# Fitting a minibinder to an MGMT family protein

The binder covers a mostly helical face of an MGMT family protein from Desulfuromonadales, where exposed hydrophobic side chains lie beside arginines and polar loops. It is a 79-residue minibinder that meets this surface mainly through its first and fourth helices.

Target sequence: MAEKKTGLLFQCIYTLVKQIPPGYVCSYGCLAQKVGCTARTVGFALSALPARNDVPWQRIVNSRGMISPRADGGRHQLQRDLLEIEGVCFDGTNRIDLIAHGWNFP

Starting binder: MDLELLDEIGPAKDRIFDEFEVYAREHGDRTVESLRRFFHRRLAEVLRENPEFARVLTPEMAEDMLLFGIEVFLERQAQ

Predicted complex (target, then binder):
């Protein structure tokens, strides 16, 4: 287990993200633990997605249930809009209740 | 092909943040501004040593890396 195979890490991340149904979210850290990488690597993988993709990247949030800052502030608002359309609720401090909306991978 | 290169960039990025944690502890310089300067300097060095990374790593992606790294850094300091 000295190194991960090239090209398989990002694909593993995307495959797991695709399993999250609408109305649910997962934190970067929890997904990273499932994959065997760092939360920063999960964040990087999502940042690397092309504009047209089939990965529900909006369903990944930080450990506080908040949307992470993005270089493109429009993507921050888009993520919130997409999650609200999916039925995810934000409280008065802009946090998602991870007990109510958190996804547990089988 | 691009996924293979992205998989190489990931660990290089994590090393930059690990290096900053050491720097911050040794110098007592734990500000967001110091992390931003450190990241930009180290990433520029990594890109000079690995020019092929520029084929896939855009300035926007680099800024997203930094923003996320700052978030993780601040979470660790709160603990």
């Amino acid at each position: 287990m000295a190194e991960k195979k090239t090209g398989l890490l990002f694909q593993c991340i995307y495959t797991l993200v695709k399993q999250i149904p609408p109305g649910y979210v997962c934190s970067y850290g929890c997904l990273a633990q499932k994959v065997g990488c760092t939360a920063r690597t999960v964040g990087f993988a999502l940042s690397a997605l092309p504009a047209r993709n089939d990965v529900p990247w909006q369903r990944i949030v930080n450990s506080r249930g908040m949307i992470s800052p993005r270089a493109d502030g429009g993507r921050h608002q888009l993520q919130r809009d997409l999650l609200e359309i999916e039925g995810v609720c934000f409280d008065g401090t802009n946090r998602i209740d991870l007990i109510a909306h958190g996804w547990n991978f089988p | 092909m691009d996924l293979e290169l992205l998989d190489e960039i990931g660990p290089a990025k994590d090393r930059i943040f690990d290096e900053f944690e050491v720097y911050a502890r040794e110098h007592g310089d734990r500000t967001v501004e110091s992390l931003r300067r450190f990241f930009h300097r180290r990433l520029a060095e990594v890109l000079r040593e690995n020019p092929e990374f520029a084929r896939v790593l855009t300035p926007e992606m680099a800024e997203d890396m930094l923003l996320f790294g700052i978030e993780v850094f601040l979470e660790r300091q709160a603990q």

All structures and effects here come from computation, not experiment. Every mutation is in the binder, and each variant is built on and compared with the current lead, initially the starting binder.

## R30Y

Binder Arg30 sits in a loop, with no steady target contact. What happens to binding in the R30Y variant?

Prediction: It likely goes up. Tyr30 makes no steady contact either, so the contacts do not explain the gain. This variant becomes the current lead.

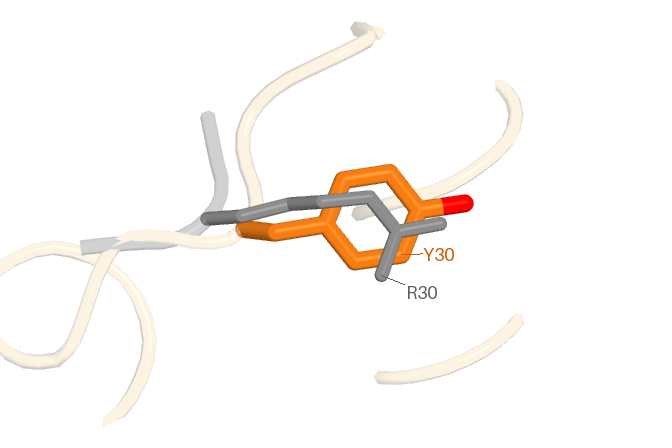
R30Y, with no target residue close enough to draw; close-ups show old side chains in gray, new ones in orange and target residues in blue. Here and below, any dashes link polar atoms that lie close in one sampled model; the text counts only contacts that most of the models share.

## F68I and E75A

On helix 4, Phe68 lies against target Tyr28, Gly43, Ser68 and Arg70, while Glu75 grazes target Asn62, Ser63 and Arg64. Can this pair be regarded as beneficial for engagement?

Prediction: No, it is strongly detrimental, and no reliable complex emerges. Isoleucine may not fill the ring's space, though E75A could also contribute.

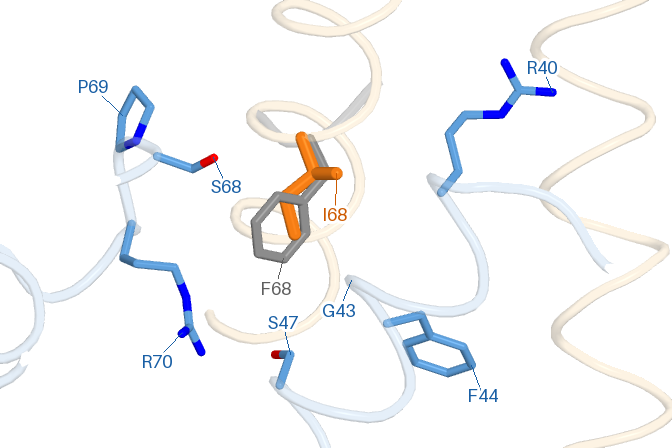
F68I overlaid on the lead's pose, near target Gly43, Phe44, Ser68 and Arg70.

## L3F

Leu3, on helix 1, touches target Gly7 and Phe10. Up, down, or flat: binding after L3F?

Prediction: About flat. Phe3 keeps both contacts and reaches target Gln11 and Tyr14, but covering more of this edge apparently adds little. Leu3 stays.

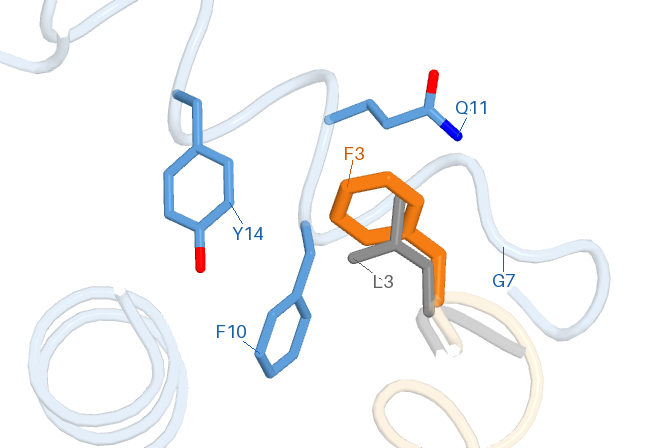
L3F with target Gly7, Phe10, Gln11 and Tyr14.

## D18S

Asp18, on helix 1, forms a salt bridge with target Arg40. Would you expect D18S to help the binder engage?

Prediction: No, it should hinder engagement severely, leaving the pose uncertain. Short, neutral serine presumably cannot offset the arginine's charge.

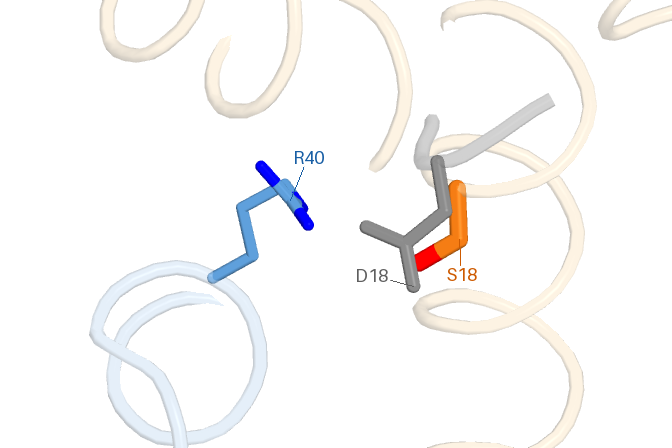
D18S with target Arg40.

## E60H and D64Q

On helix 4, Glu60 sits near the like-charged target Asp72. Asp64 forms a salt bridge with target Arg70 and hydrogen-bonds to target Ser47 and the Ala71 backbone. Does this variant weaken or strengthen the association?

Prediction: It weakens it greatly, with no dependable pose. Losing the salt bridge may outweigh any relief of repulsion, but the mutations are not tested separately.

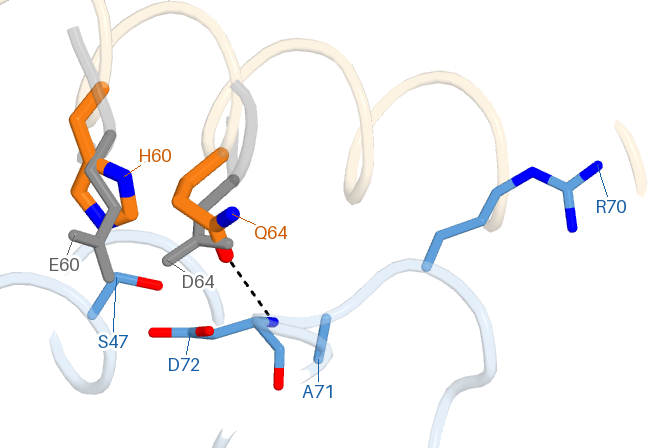
E60H and D64Q with target Ser47, Arg70, Ala71 and Asp72.

## M61H

Met61, on helix 4, rests on target Phe44 and Ala48. What happens to binding in the M61H variant?

Prediction: It likely drops sharply, and the model cannot place the binder with confidence. A rigid, polar ring probably suits this hydrophobic patch less well than flexible methionine.

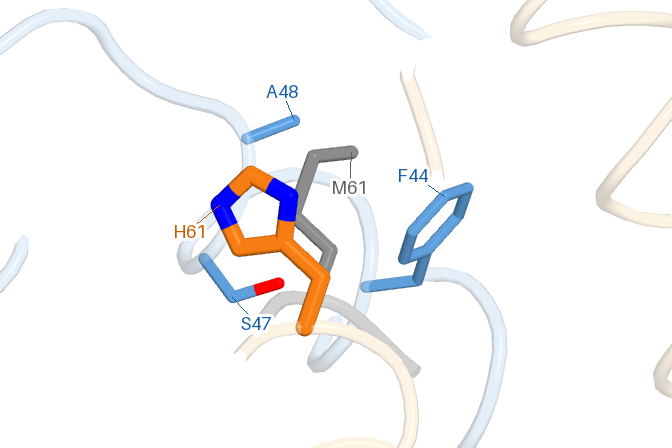
M61H with target Phe44, Ser47 and Ala48.

## G10L

Gly10, on helix 1, only brushes target Thr41 and Phe44. Can G10L be regarded as beneficial?

Prediction: No, it is highly detrimental. Leu10 contacts target Thr6, Phe10 and Phe44, and binder Leu6 and Asp7 pick up target Thr6. However, binder Leu3, Leu6 and Asp7 lose their contacts with target Phe10, Ala48 and Gly7, respectively. The added bulk seems to displace the helix.

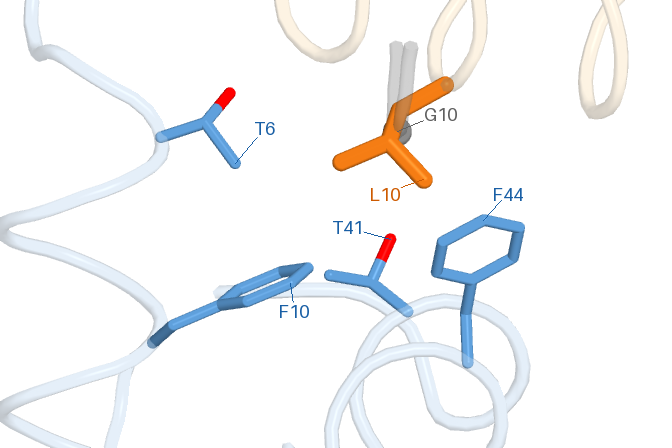
G10L with target Thr6, Phe10, Thr41 and Phe44.

## D7G and E71N

Asp7, on helix 1, touches target Lys5 and hydrogen-bonds to the backbone of target Gly7, Leu8 and Leu9. Glu71, on helix 4, hydrogen-bonds to target Asn62 and Ser68. Up, down, or flat: binding after both mutations?

Prediction: Far down, with no trustworthy pose. Glycine has no side chain to accept hydrogen bonds, and asparagine has less reach than glutamate; either could be responsible.

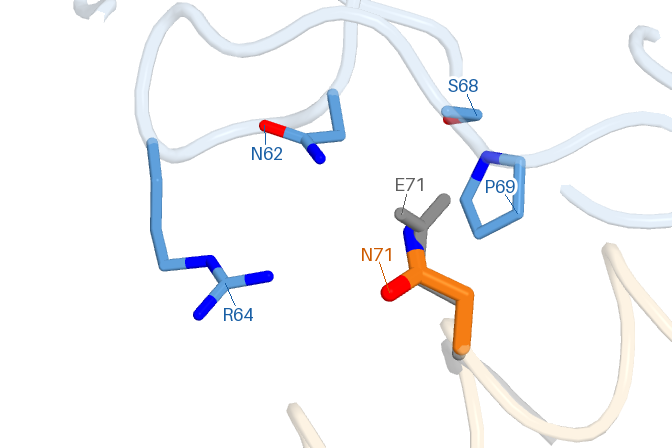
E71N overlaid on the lead's pose, near target Asn62, Arg64, Ser68 and Pro69.

## P11H

Pro11, on helix 1, has no lasting target contact. Would you expect P11H to help?

Prediction: Yes, it should help. His11 touches target Lys5, although binder Asp7 loses target Gly7 and binder Asp64 loses its hydrogen bond to target Ser47. Removing proline may also steady the helix. This is now the current lead.

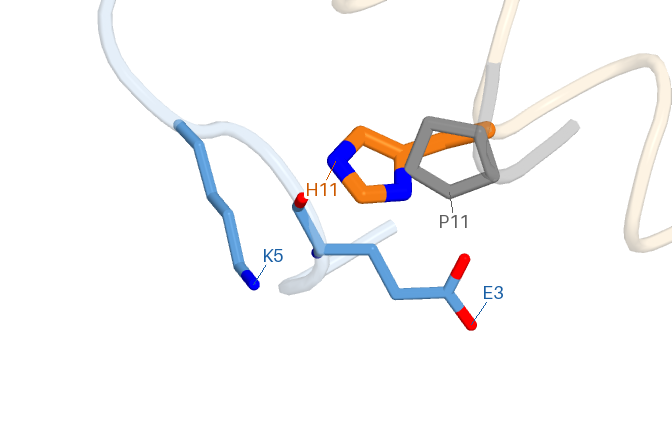
P11H with target Glu3 and Lys5.

## D7V

In the current lead, Asp7 rests against target Lys5. Does D7V weaken or strengthen the association?

Prediction: It weakens it considerably. Val7 touches target Phe10 instead, while binder Leu3 gains target Gln11 and binder Glu71 pairs with target Arg64. These additions apparently cannot replace a carboxylate near the lysine.

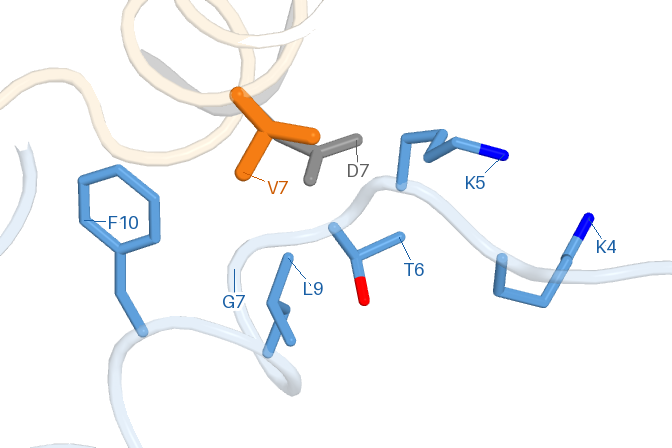
D7V with target Lys5, Thr6, Gly7 and Phe10.

## L6N and E60P

Leu6, on helix 1, nestles among target Phe10, Phe44 and Ala48, and Glu60 remains near target Asp72. What happens to binding in this variant?

Prediction: It likely falls steeply. Asn6 keeps only target Phe10, and Pro60 skims target Ala71. Binder Leu3 and Asp7 lose contacts, though Asp64 regains its bond to target Ser47. Lost hydrophobic packing is a plausible cause, as is proline disturbing helix 4.

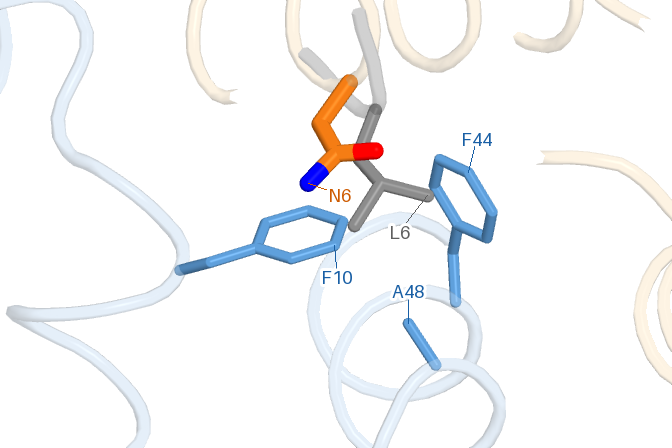
L6N with target Phe10, Phe44 and Ala48.

## D7R

Asp7 still lies against target Lys5. Can D7R be regarded as beneficial?

Prediction: No, it is very detrimental. Arg7 forms a salt bridge with target Glu3 and touches target Thr6, but binder His11 loses target Lys5, and binder Lys13 loses target Arg40 and Thr41. Every replacement tried at position 7 removes a small acid, which this site may prefer.

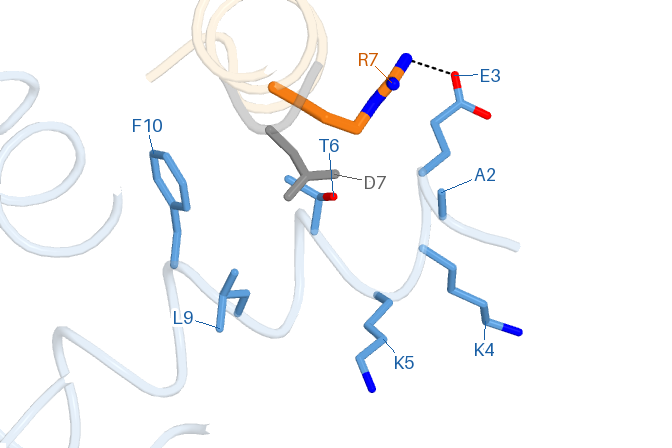
D7R with target Glu3, Lys4, Lys5 and Thr6.

## D14E and H27N

On helix 1, Asp14 hydrogen-bonds to target Thr38 and Thr41 and pairs with target Arg40. His27 makes no steady contact. Up, down, or flat: binding after both mutations?

Prediction: Up. Glu14 keeps target Thr38 and the salt bridge but drops Thr41, while Asn27 stays off the interface. Binder Leu3 gains target Gln11, binder Asp7 and His11 leave target Lys5, and binder Lys13 leaves target Arg40. The longer acid may fit better, but neither mutation can be credited alone. Both enter the current lead.

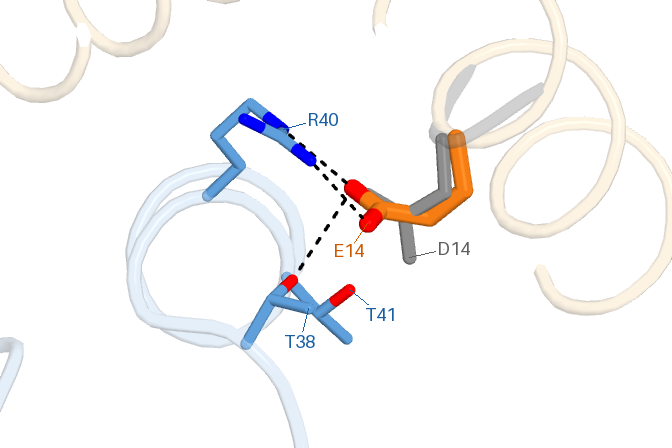
D14E with target Thr38, Arg40 and Thr41.

## M1I and V72L

Met1, at the binder's tip, touches target Tyr14 and Leu49. Val72, on helix 4, touches target Arg40. Would you expect this pair to help?

Prediction: No, it should hinder engagement badly, and the pose is unresolved. Both side chains remain hydrophobic, so shape may be the problem at either site.

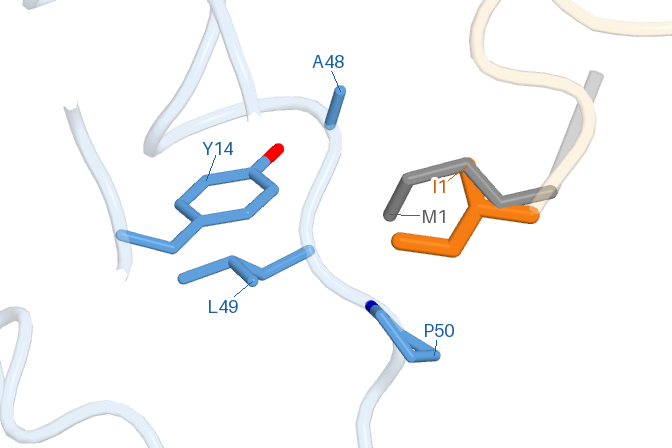
M1I with target Tyr14, Ala48, Leu49 and Pro50.

## E4F and E71I

Glu4, on helix 1, leans on target Thr6, and Glu71 hydrogen-bonds to target Asn62 and Ser68. Does this variant weaken or strengthen the association?

Prediction: It weakens it drastically, giving no credible pose. Isoleucine's side chain cannot form those bonds. Both Glu71 replacements fare poorly, though each comes with a second mutation.

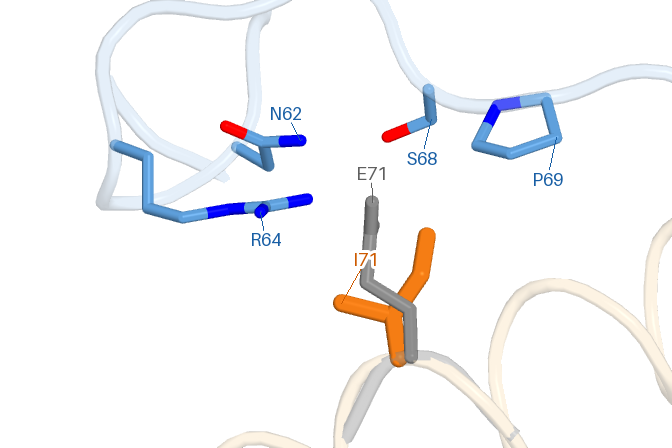
E71I overlaid on the lead's pose, near target Asn62, Arg64, Ser68 and Pro69.

## F68V and E75N

Phe68 still contacts target Tyr28, Gly43, Ser68 and Arg70, while Glu75 now hydrogen-bonds to target Ser63. What happens to binding in this variant?

Prediction: It likely plunges, with the binder's placement in doubt. Valine, like isoleucine, may be too small to replace the ring, but both variants also remove Glu75.

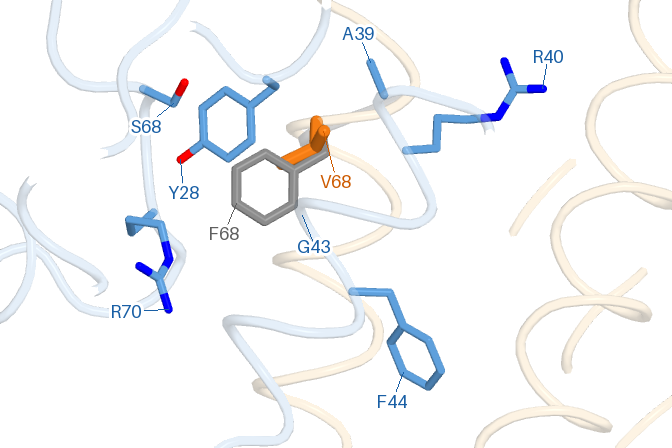
F68V overlaid on the lead's pose, near target Tyr28, Gly43, Ser68 and Arg70.

## L67M

Leu67, on helix 4, lies along target Arg70. Can L67M be regarded as beneficial?

Prediction: No, it is essentially inconsequential. Met67 adds target Pro69 and Ala71, while binder Met1 loses target Leu49. The site seems to accept either hydrophobic chain, and Leu67 stays.

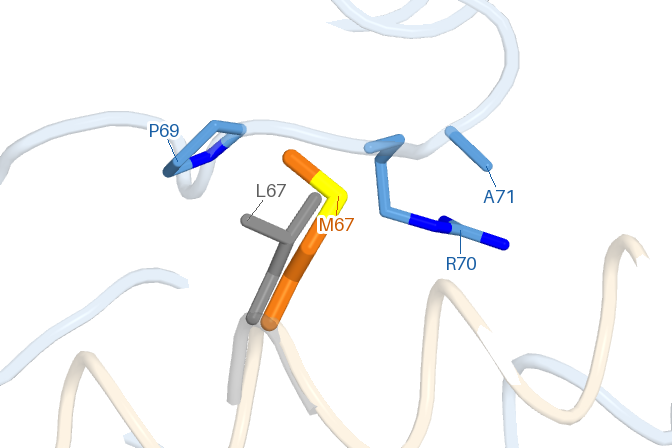
L67M with target Pro69, Arg70 and Ala71.

## What this target wants

The best design carries P11H, D14E, H27N and R30Y. Its modelled interface is confident, and its predicted binding is far better than the starting binder's.

Final binder: MDLELLDEIGHAKERIFDEFEVYARENGDYTVESLRRFFHRRLAEVLRENPEFARVLTPEMAEDMLLFGIEVFLERQAQ

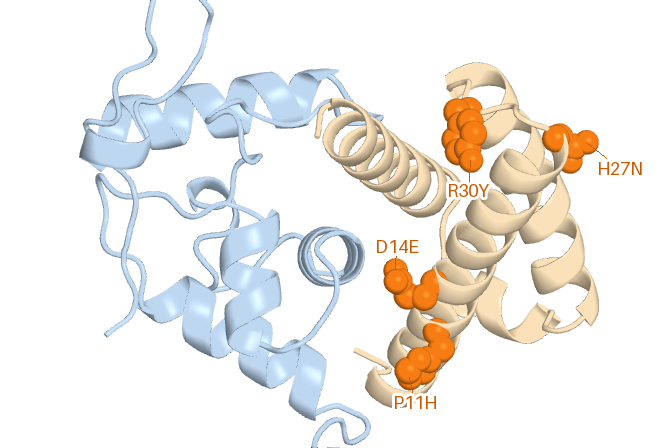
The final complex, with the target pale blue, the binder pale orange and side chains that differ from the start as orange spheres.

The predictions favor a hydrophobic center, with binder Leu6, Ile9, Met61 and Met65 covering target Phe44, and Gly10 leaving room beside it. They also favor keeping the aromatic Phe68 nearby, although it is only changed together with Glu75.

Around that center, they favor acids: binder Glu14 and Asp18 near target Arg40, Asp64 against target Arg70, and Glu71 reaching target Asn62 and Ser68. The evidence for positions 14, 64 and 71 comes from paired mutations. Asp7 and Asp18 appear worth keeping even though neither makes a steady contact in the final model.

Binder positions 3 and 67 tolerate the alternative hydrophobic residues tried, and histidine is preferred to proline at 11. The predictions argue against polar groups in the hydrophobic patch, bulk at binder position 10, and trading the acids for extra contacts.